# Antibody side chains at a Chloroflexota growth inhibitor

A loop tyrosine beside a cluster of leucines marked this site on the target, a growth inhibitor from unclassified Chloroflexota. The binder was an antibody Fv. All structures and binding outcomes here came from computation, and none was measured.

Target sequence: MIGFNRGDVILINFVFSDESGIKLRPAIVVSSDDYHQGRNESVILAVTSRIDRLLIGDHVMADWKEAGLLYPSVATGIIRTINQDMIDRKLGTISSADMRAIDSNLHIMLNLS

Starting Fv: VH: EVQLVESGGGLVQPGGSLRLSCAASGFTSSDFYLHWVRQAPGKGLEWVASIRTNDGSTSYADSVKGRFTISADTSKNTAYLQMNSLRAEDTAVYYCARTVYGPLDYWGQGTLVTVSS VL: DIQMTQSPSSLSASVGDRVTITCRASQSVGDDLAWYQQKPGKAPKLLIYSATSLLSGVPSRFSGSRSGTDFTLTISSLQPEDFATYYCQQSFSNPLTFGQGTKVEIK

This is the structural model for those sequences.
């Protein structure tokens, strides 16, 4: 079973390309295990290595290396629903500290508090 | 320490064949893309071919399709470029480079291929 | 295919000068643009990825910027070790393509 949990750091293939893999993009799973029951979708935040332009909902990851990312990275406020078949592989798991910051940002950007 | 080491370059006559190797070491994952990028003397960089080491999927520049074949041996962390029907315009330094995602972040030092009568 | 057009092809500059190199993509590549430095007889080295992000260990005098399909590499105060050829490269779609290069020479 290819189980993905909230907080997984993953690579997503956004194009049907069997060639170079240059379309792989990191992301963080933010949907709950309950959300995944009975469906093949996950909700993710896009991750970028562009650390010089921060917008509301963006979090500069403190523990990006331990999470399996190759570069200093931002967990962006860009939320997407993806089909799990688009997931290329798991890179690692986000730290508790970074996940708490993301949770706070999700409340702010979606006006949930 | 992450390293890419090319080998197999040399002098070959037009129409001949040559096989290049790119040995990867120090990588924590065996799942990445290896690229061949070439540079003709005094010219810029040209992408040639790519392979994903995990599943063997490949892609080629139009200029080499049908003549070059990229392959990989994941047990040895080595990629190969089989070059057939070589032409003078294939004369270049051939670099291998790596991608997991994003840019070509590690490059080898290159191996020279000279195609000349 | 996405064509990357660099300008200038070459430039002469003195130590301490501010140097700007531009790269235009023939269509949108998003932020999927990298800059490489190559010294004679050596392999290219990655400087900037994701259009603007500086690789760890690269001096802060290097910076990248994007405006639409126009990308800029800037060296704020040129040093002797910066005399090299610079290439942009898009990784948005196959085939991967490079600019034709910009040679930075000592005046």
């Amino acid at each position: 079973m290819i189980g993905f949990n909230r907080g997984d750091v993953i690579l997503i293939n956004f194009v049907f390309s069997d060639e170079s893999g240059i379309k792989l993009r990191p992301a963080i799973v933010v949907s709950s295990d309950d959300y995944h029951q009975g469906r093949n979708e996950s909700v993710i935040l896009a991750v970028t290595s562009r650390i010089d332009r921060l917008l509301i909902g963006d979090h500069v990851m403190a523990d990006w290396k331990e999470a399996g990312l190759l570069y200093p990275s931002v967990a962006t406020g860009i939320i997407r629903t993806i089909n799990q078949d688009m997931i290329d592989r798991k890179l690692g798991t986000i730290s508790s500290a970074d996940m708490r910051a993301i949770d706070s940002n999700l409340h702010i950007m979606l006006n949930l508090s | 320490e992450v390293q890419l080491v090319e080998s197999g370059g040399g002098l070959v006559q037009p129409g001949g064949s040559l096989r290049l190797s790119c040995a990867a070491s120090g990588f924590t994952s065996s799942d990445f893309y290896l690229h061949w990028v070439r540079q003709a003397p005094g010219k810029g960089l040209e992408w040639v071919a790519s392979i994903r080491t995990n599943d063997g999927s490949t892609s080629y520049a139009d200029s080499v399709k049908g003549r070059f074949t990229i392959s990989a041996d994941t047990s040895k962390n080595t990629a190969y470029l089989q070059m057939n029907s070589l032409r003078a315009e294939d004369t270049a330094v051939y670099y291998c480079a790596r991608t997991v995602y994003g840019p070509l972040d590690y490059w080898g030092q290159g191996t020279l291929v000279t195609v000349s009568s | 295919d996405i064509q990357m057009t660099q300008s200038p092809s070459s430039l002469s500059a003195s130590v301490g000068d501010r140097v700007t190199i531009t790269c235009r993509a023939s269509q949108s590549v998003g932020d999927d643009l990298a800059w490489y430095q190559q010294k004679p007889g050596k392999a290219p080295k990655l400087l900037i990825y994701s259009a603007t992000s500086l690789l760890s260990g690269v001096p802060s005098r290097f910076s990248g910027s994007r405006s639409g399909t126009d990308f800029t590499l800037t060296i704020s105060s040129l040093q002797p070790e910066d005399f090299a050829t610079y290439y942009c490269q898009q990784s948005f779609s196959n085939p991967l393509t490079f600019g034709q290069g910009t040679k930075v020479e000592i005046k």

Binder residues are labelled HC (heavy chain) or LC (light chain) and numbered sequentially along each chain. Unlabelled residues belong to the target.

At the start, HC Tyr101 in CDR-H3 lay against Leu11, Leu24, Pro26, Leu70 and Tyr71 and hydrogen-bonded to the Leu70 backbone. Salt bridges joined HC Asp31 to Arg89, HC Arg52 to Asp88, LC Asp31 to Arg50 and LC Asp32 to Arg25.

## 1. HC Tyr101 to Trp, LC Thr52 to Asn

By the model's reckoning, this variant was a far weaker binder than the starting design. It had no reliable placement on the target, leaving its contacts unknown. LC Thr52 had only grazed Arg50 and Asp52, whereas HC Tyr101 had sat among the leucines. Tryptophan's bulk and missing hydroxyl may have mattered, but the replacements were not separated.

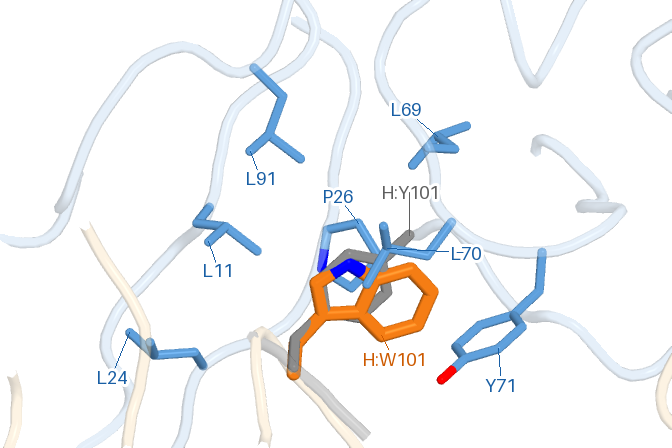
HC Tyr101 to Trp, with the old side chain gray, the new one orange and target residues, including Leu24, Leu70 and Tyr71, blue. These views use one predicted model apiece and draw its polar contacts as dashes; only those that persist from model to model count as bonds in the text.

## 2. HC Ser57 to Asn, HC Tyr101 to Leu

Benchmarked against the starting design, this variant ranked far lower for predicted binding, and its position was uncertain. HC Ser57 in CDR-H2 had made no lasting contact. That cast suspicion, without proof, on the leucine, which kept a hydrophobic surface but lacked tyrosine's flat ring and hydroxyl.

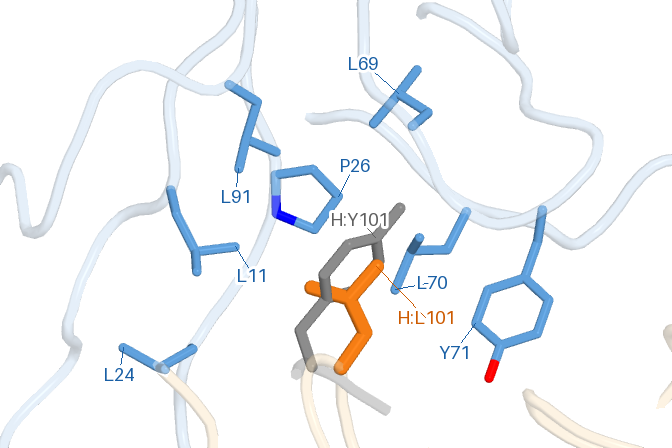
HC Tyr101 to Leu, with target residues including Leu11, Pro26 and Leu70.

## 3. HC Arg52 to Lys, HC Asp55 to Lys

This CDR-H2 pair was a predicted gain for binding. HC Lys52 kept the salt bridge to Asp88, although it lay near the positive Arg89. HC Asp55 had lacked a stable partner, while HC Lys55 also paired with Asp88. Elsewhere, LC Asn94 met Glu19. Exchanging an acid for a base near Asp88 plausibly helped, though neither replacement was tested alone. Both were carried forward.

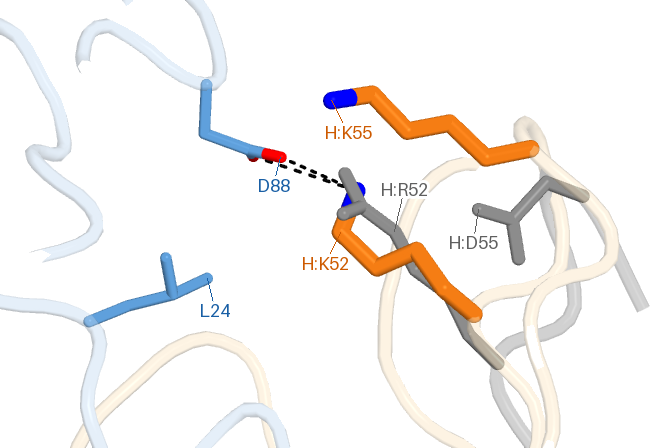
HC Arg52 to Lys and HC Asp55 to Lys, with target Leu24 and Asp88.

## 4. HC Tyr33 to His, HC Tyr101 to Pro

Here modelled binding was greatly diminished, and no dependable complex emerged. In the best design so far, HC Tyr33 in CDR-H1 rested on Gly21 and Leu24, and HC Tyr101 now also reached Leu91. Proline removed the aromatic ring and may have bent CDR-H3, but histidine's share of the loss was unknown.

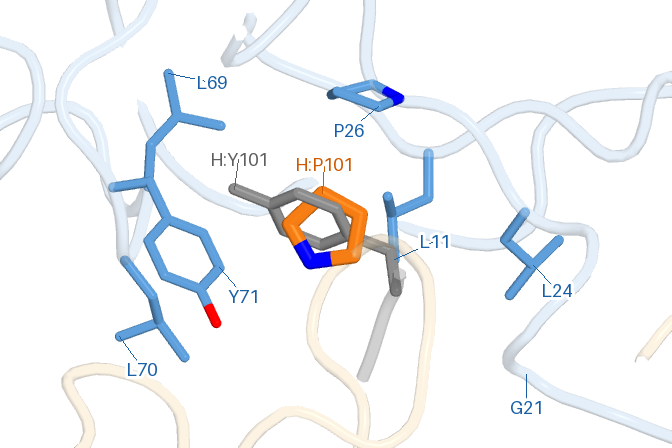
HC Tyr101 to Pro, with target residues including Leu24, Pro26 and Tyr71.

## 5. HC Ser29 to Thr, LC Asp32 to Lys

The model judged this variant a far weaker binder than the best design so far and could not place it reliably. HC Ser29 had merely brushed Arg89, while LC Asp32 in CDR-L1 had paired with Arg25. Repulsion between lysine and Arg25 was a plausible cause, though not an isolated one.

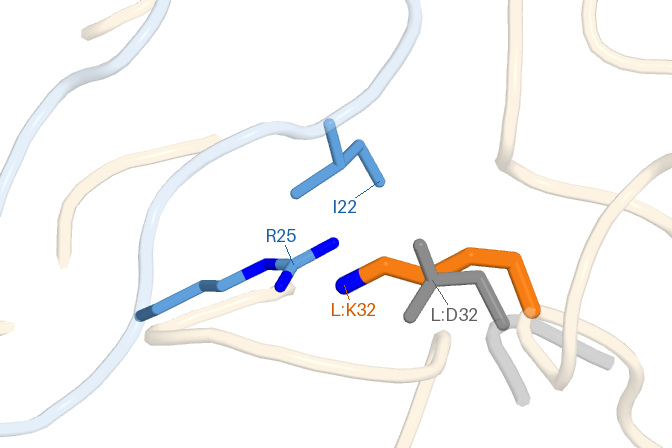
LC Asp32 to Lys, with target Ile22 and Arg25.

## 6. HC Thr99 to Asn

Set against the best design so far, this variant ranked about equally for predicted binding and was not kept. Both small polar side chains only skimmed Ile22, suggesting a minor role for this CDR-H3 position. Packing of LC Leu55 on Tyr71, LC Ser91 on Ile22 and LC Asn94 on Glu19 disappeared without evident cost.

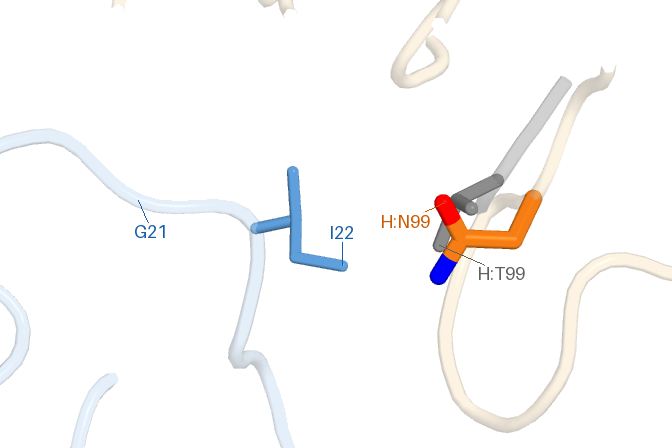
HC Thr99 to Asn, with target Gly21 and Ile22.

## 7. HC Tyr33 to Arg

This replacement was roughly binding-neutral in the prediction. Tyrosine had lain against Gly21 and Leu24, whereas arginine leaned on Ser20 and hydrogen-bonded to the backbone of Glu19 and Ser20. The polar contacts may simply have offset the lost packing. Tyrosine stayed.

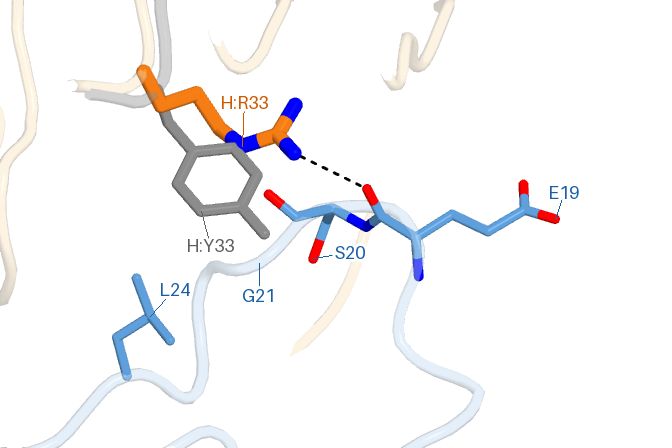
HC Tyr33 to Arg, with target Glu19, Ser20, Gly21 and Leu24.

## 8. HC Tyr33 to Asp, HC Tyr101 to Trp

With this pair, computed binding was diminished. HC Asp33 traded the packing on Gly21 and Leu24 for a salt bridge to Arg89. HC Trp101 kept tyrosine's hydrophobic neighbours and added Leu69, but lost the hydrogen bond to Leu70. HC Pro103 also parted from Tyr71. The new contacts apparently did not repay these losses.

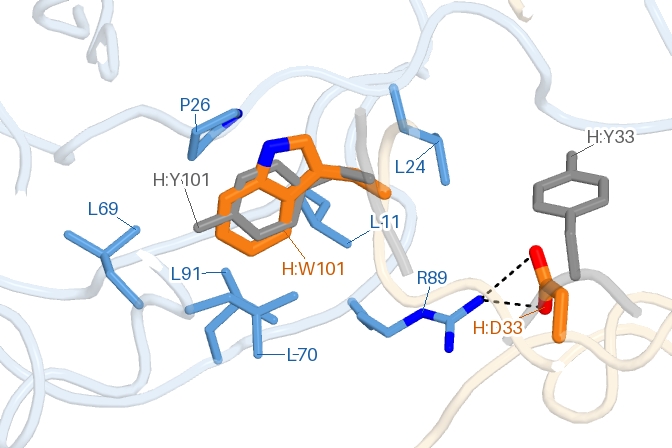
HC Tyr101 to Trp and HC Tyr33 to Asp, with target residues including Leu69, Leu70 and Arg89.

## 9. LC Asp32 to Tyr, LC Phe92 to Tyr

By the model's estimate, this variant was about as good a binder as the best design so far. LC Tyr32 gave up the salt bridge but lay along Lys23 and Arg25, hydrogen-bonding to Arg25 and the Lys23 backbone. LC Tyr92 in CDR-L3 retained its backbone hydrogen bond to Lys23 and added packing there. These contacts may have compensated for the missing charge. Neither replacement was kept.

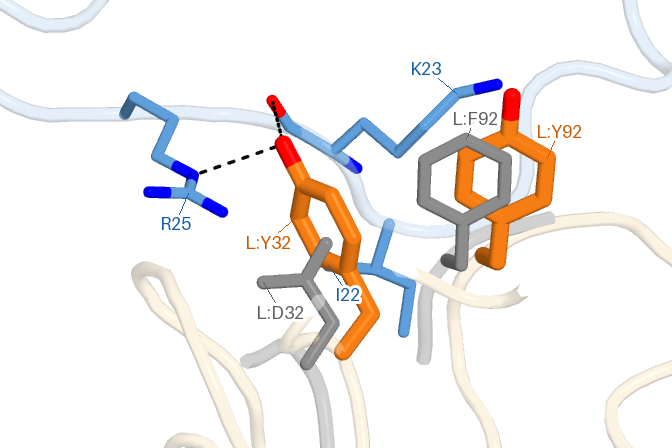
LC Asp32 to Tyr and LC Phe92 to Tyr, with target Ile22, Lys23 and Arg25.

## 10. HC Ser59 to Leu

Compared with the best design so far, this variant ranked about level for predicted binding and was set aside. The CDR-H2 serine had no consistent contact, and leucine only just reached the loop from Glu19 to Ile22. It probably buried too little surface to matter.

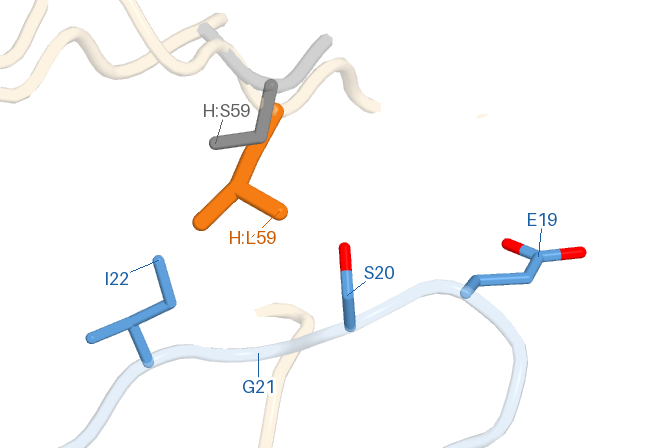
HC Ser59 to Leu, with target Glu19, Ser20, Gly21 and Ile22.

## 11. HC Arg98 to Ile, LC Asp32 to Glu

This pair was a large predicted loss for binding and gave no trustworthy bound structure. Glutamate kept the charge that had paired LC Asp32 with Arg25, though its longer reach might have misplaced it. HC Arg98 had scarcely met Leu70, but an arginine at the base of CDR-H3 often supports the loop's shape. The contacts could not settle the cause.

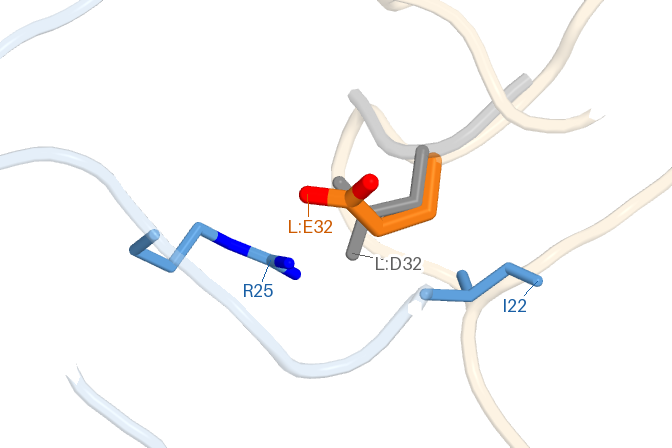
LC Asp32 to Glu, laid onto the earlier design's pose, with target Ile22 and Arg25.

## 12. HC Tyr101 to Trp

Here tryptophan was examined alone, and predicted binding was diminished by it. It again added Leu69 to the packing and lost the hydrogen bond to the Leu70 backbone. A new salt bridge from LC Asp32 to Lys23 did not rescue it. The patch seemed to favor tyrosine's fit and hydroxyl over a larger ring, which could also account for variant 8.

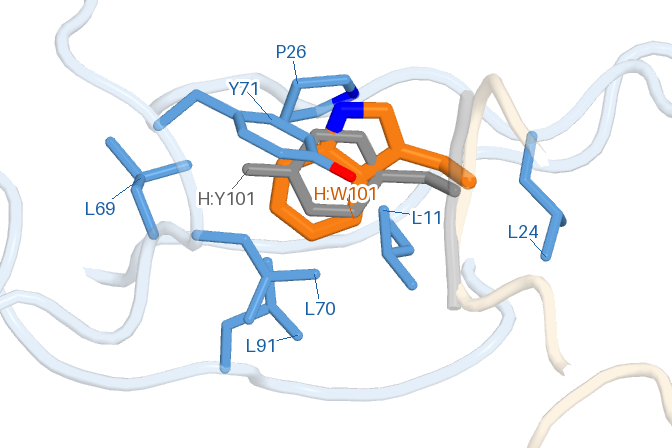
HC Tyr101 to Trp, with target residues including Leu69, Leu70 and Leu91.

## 13. HC Asp105 to Thr, LC Ser50 to Ile

As modelled, this variant was a far weaker binder than the best design so far. HC Thr105 preserved aspartate's hydrogen bond to Tyr71. LC Ile50 in CDR-L2 exchanged a hydrogen bond to Ser49 for packing against Ser49 and Arg50, and HC Pro103 lost touch with Tyr71. Isoleucine may have crowded a polar spot, or losing the aspartate may have shifted CDR-H3. The contacts did not fully explain so large a drop.

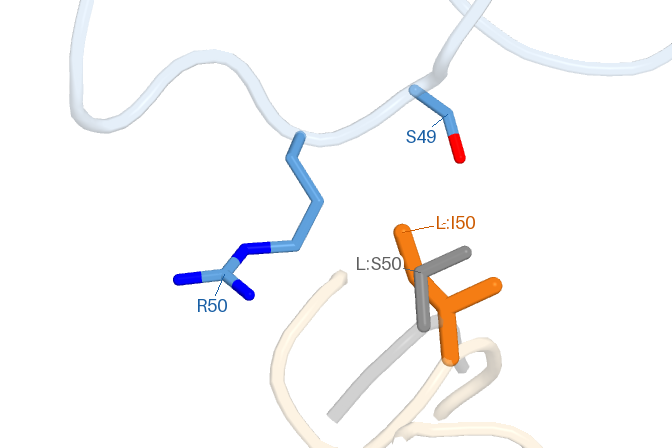
LC Ser50 to Ile, with target Ser49 and Arg50.

## 14. HC Tyr33 to Ile

Benchmarked against the best design so far, this variant ranked higher for predicted binding and was carried forward. Isoleucine kept the Leu24 contact and reached Ile22 in place of Gly21. HC Lys52 also settled against Leu24 and LC Ser50 against Ser49, while the light-chain packing lost in variant 6 vanished here too. A compact, branched hydrocarbon probably matched Ile22 and Leu24 better than tyrosine or arginine had.

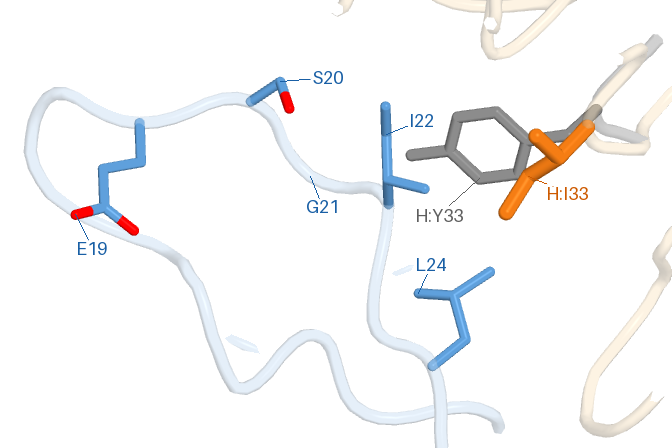
HC Tyr33 to Ile, with target residues including Gly21, Ile22 and Leu24.

## 15. LC Phe92 to Asp, LC Asn94 to His

This CDR-L3 pair was a computed gain for binding. LC Asp92 kept the backbone hydrogen bond to Lys23 and added a salt bridge to it. Where LC Asn94 had only brushed Ser20 and Ile22, histidine lay against Gly21 and Ile22 and hydrogen-bonded to the Ile22 backbone. Either the charge pairing or the polar ring could have helped, and both replacements were carried forward.

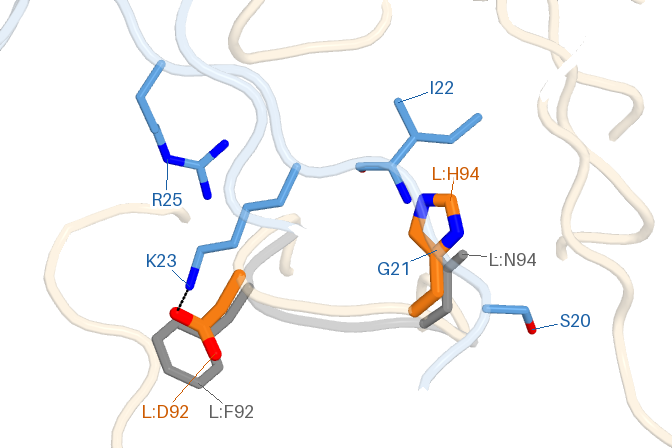
LC Asn94 to His and LC Phe92 to Asp, with target residues including Gly21, Ile22 and Lys23.

## 16. HC Ser29 to Asp

Expected binding was essentially unaffected by this CDR-H1 replacement, which was not kept. Aspartate turned a glancing contact with Arg89 into a salt bridge. HC Asp31 already paired with that arginine, so another acid may have gained little beyond the cost of shedding its water.

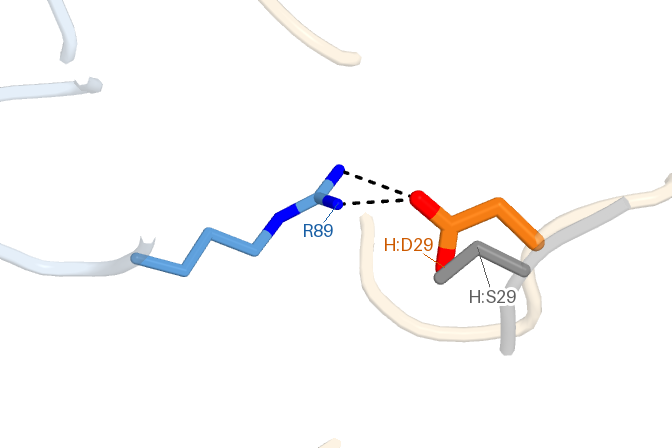
HC Ser29 to Asp, with target Arg89.

## 17. LC Asp92 to Asn

By the model's reckoning, this variant bound about as well as the best design so far. Asparagine, similar in size but uncharged, lost the salt bridge to Lys23 while the backbone hydrogen bond survived. The charge thus looked dispensable, hinting that LC His94 mattered more in variant 15, although histidine was never tested alone. Aspartate stayed.

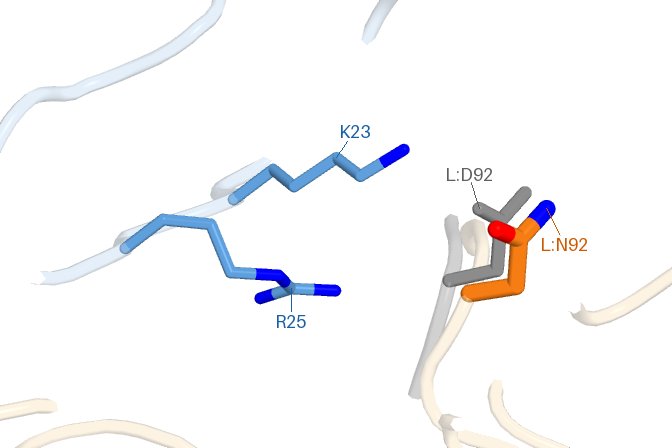
LC Asp92 to Asn, with target Lys23 and Arg25.

## The best design and what the predictions favored

Variant 15 was the best overall, with predicted binding far better than at the start and a confidently modelled interface. It carried HC Tyr33 to Ile, HC Arg52 to Lys, HC Asp55 to Lys, LC Phe92 to Asp and LC Asn94 to His.

Final Fv: VH: EVQLVESGGGLVQPGGSLRLSCAASGFTSSDFILHWVRQAPGKGLEWVASIKTNKGSTSYADSVKGRFTISADTSKNTAYLQMNSLRAEDTAVYYCARTVYGPLDYWGQGTLVTVSS VL: DIQMTQSPSSLSASVGDRVTITCRASQSVGDDLAWYQQKPGKAPKLLIYSATSLLSGVPSRFSGSRSGTDFTLTISSLQPEDFATYYCQQSDSHPLTFGQGTKVEIK

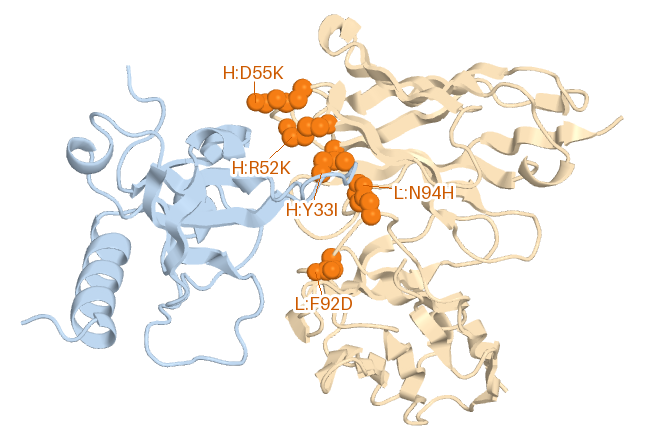
The whole final complex, with the target pale blue, the binder pale orange and side chains that differ from the start as orange spheres.

Above all, the predictions favored HC Tyr101, whose ring packed among the leucines, Pro26 and Tyr71 while it hydrogen-bonded to the Leu70 backbone. They preferred a branched hydrophobic residue, HC Ile33, against Ile22 and Leu24. In CDR-L3 they favored LC His94 along Gly21 and Ile22, together with either LC Asp92 or LC Asn92 holding Lys23 through a backbone hydrogen bond.

Near Asp88, they favored HC Lys52 and HC Lys55 as a pair, although only HC Lys52 retained its salt bridge in the final model. Arg25 was served by LC Asp32, or about equally by LC Tyr32 alongside LC Tyr92. HC Asp31 and LC Asp31 kept their bridges to Arg89 and Arg50 but were never varied.

The clearest thing to avoid was replacing HC Tyr101, since every variant that did so lost predicted binding. Lysine or glutamate in place of LC Asp32, and LC Ile50 with HC Thr105, also warranted caution, though those large losses all came from paired replacements. An extra salt bridge to Arg89 or Lys23 made little difference by itself, and the predictions appeared to favor close packing combined with hydrogen bonds to the target's backbone.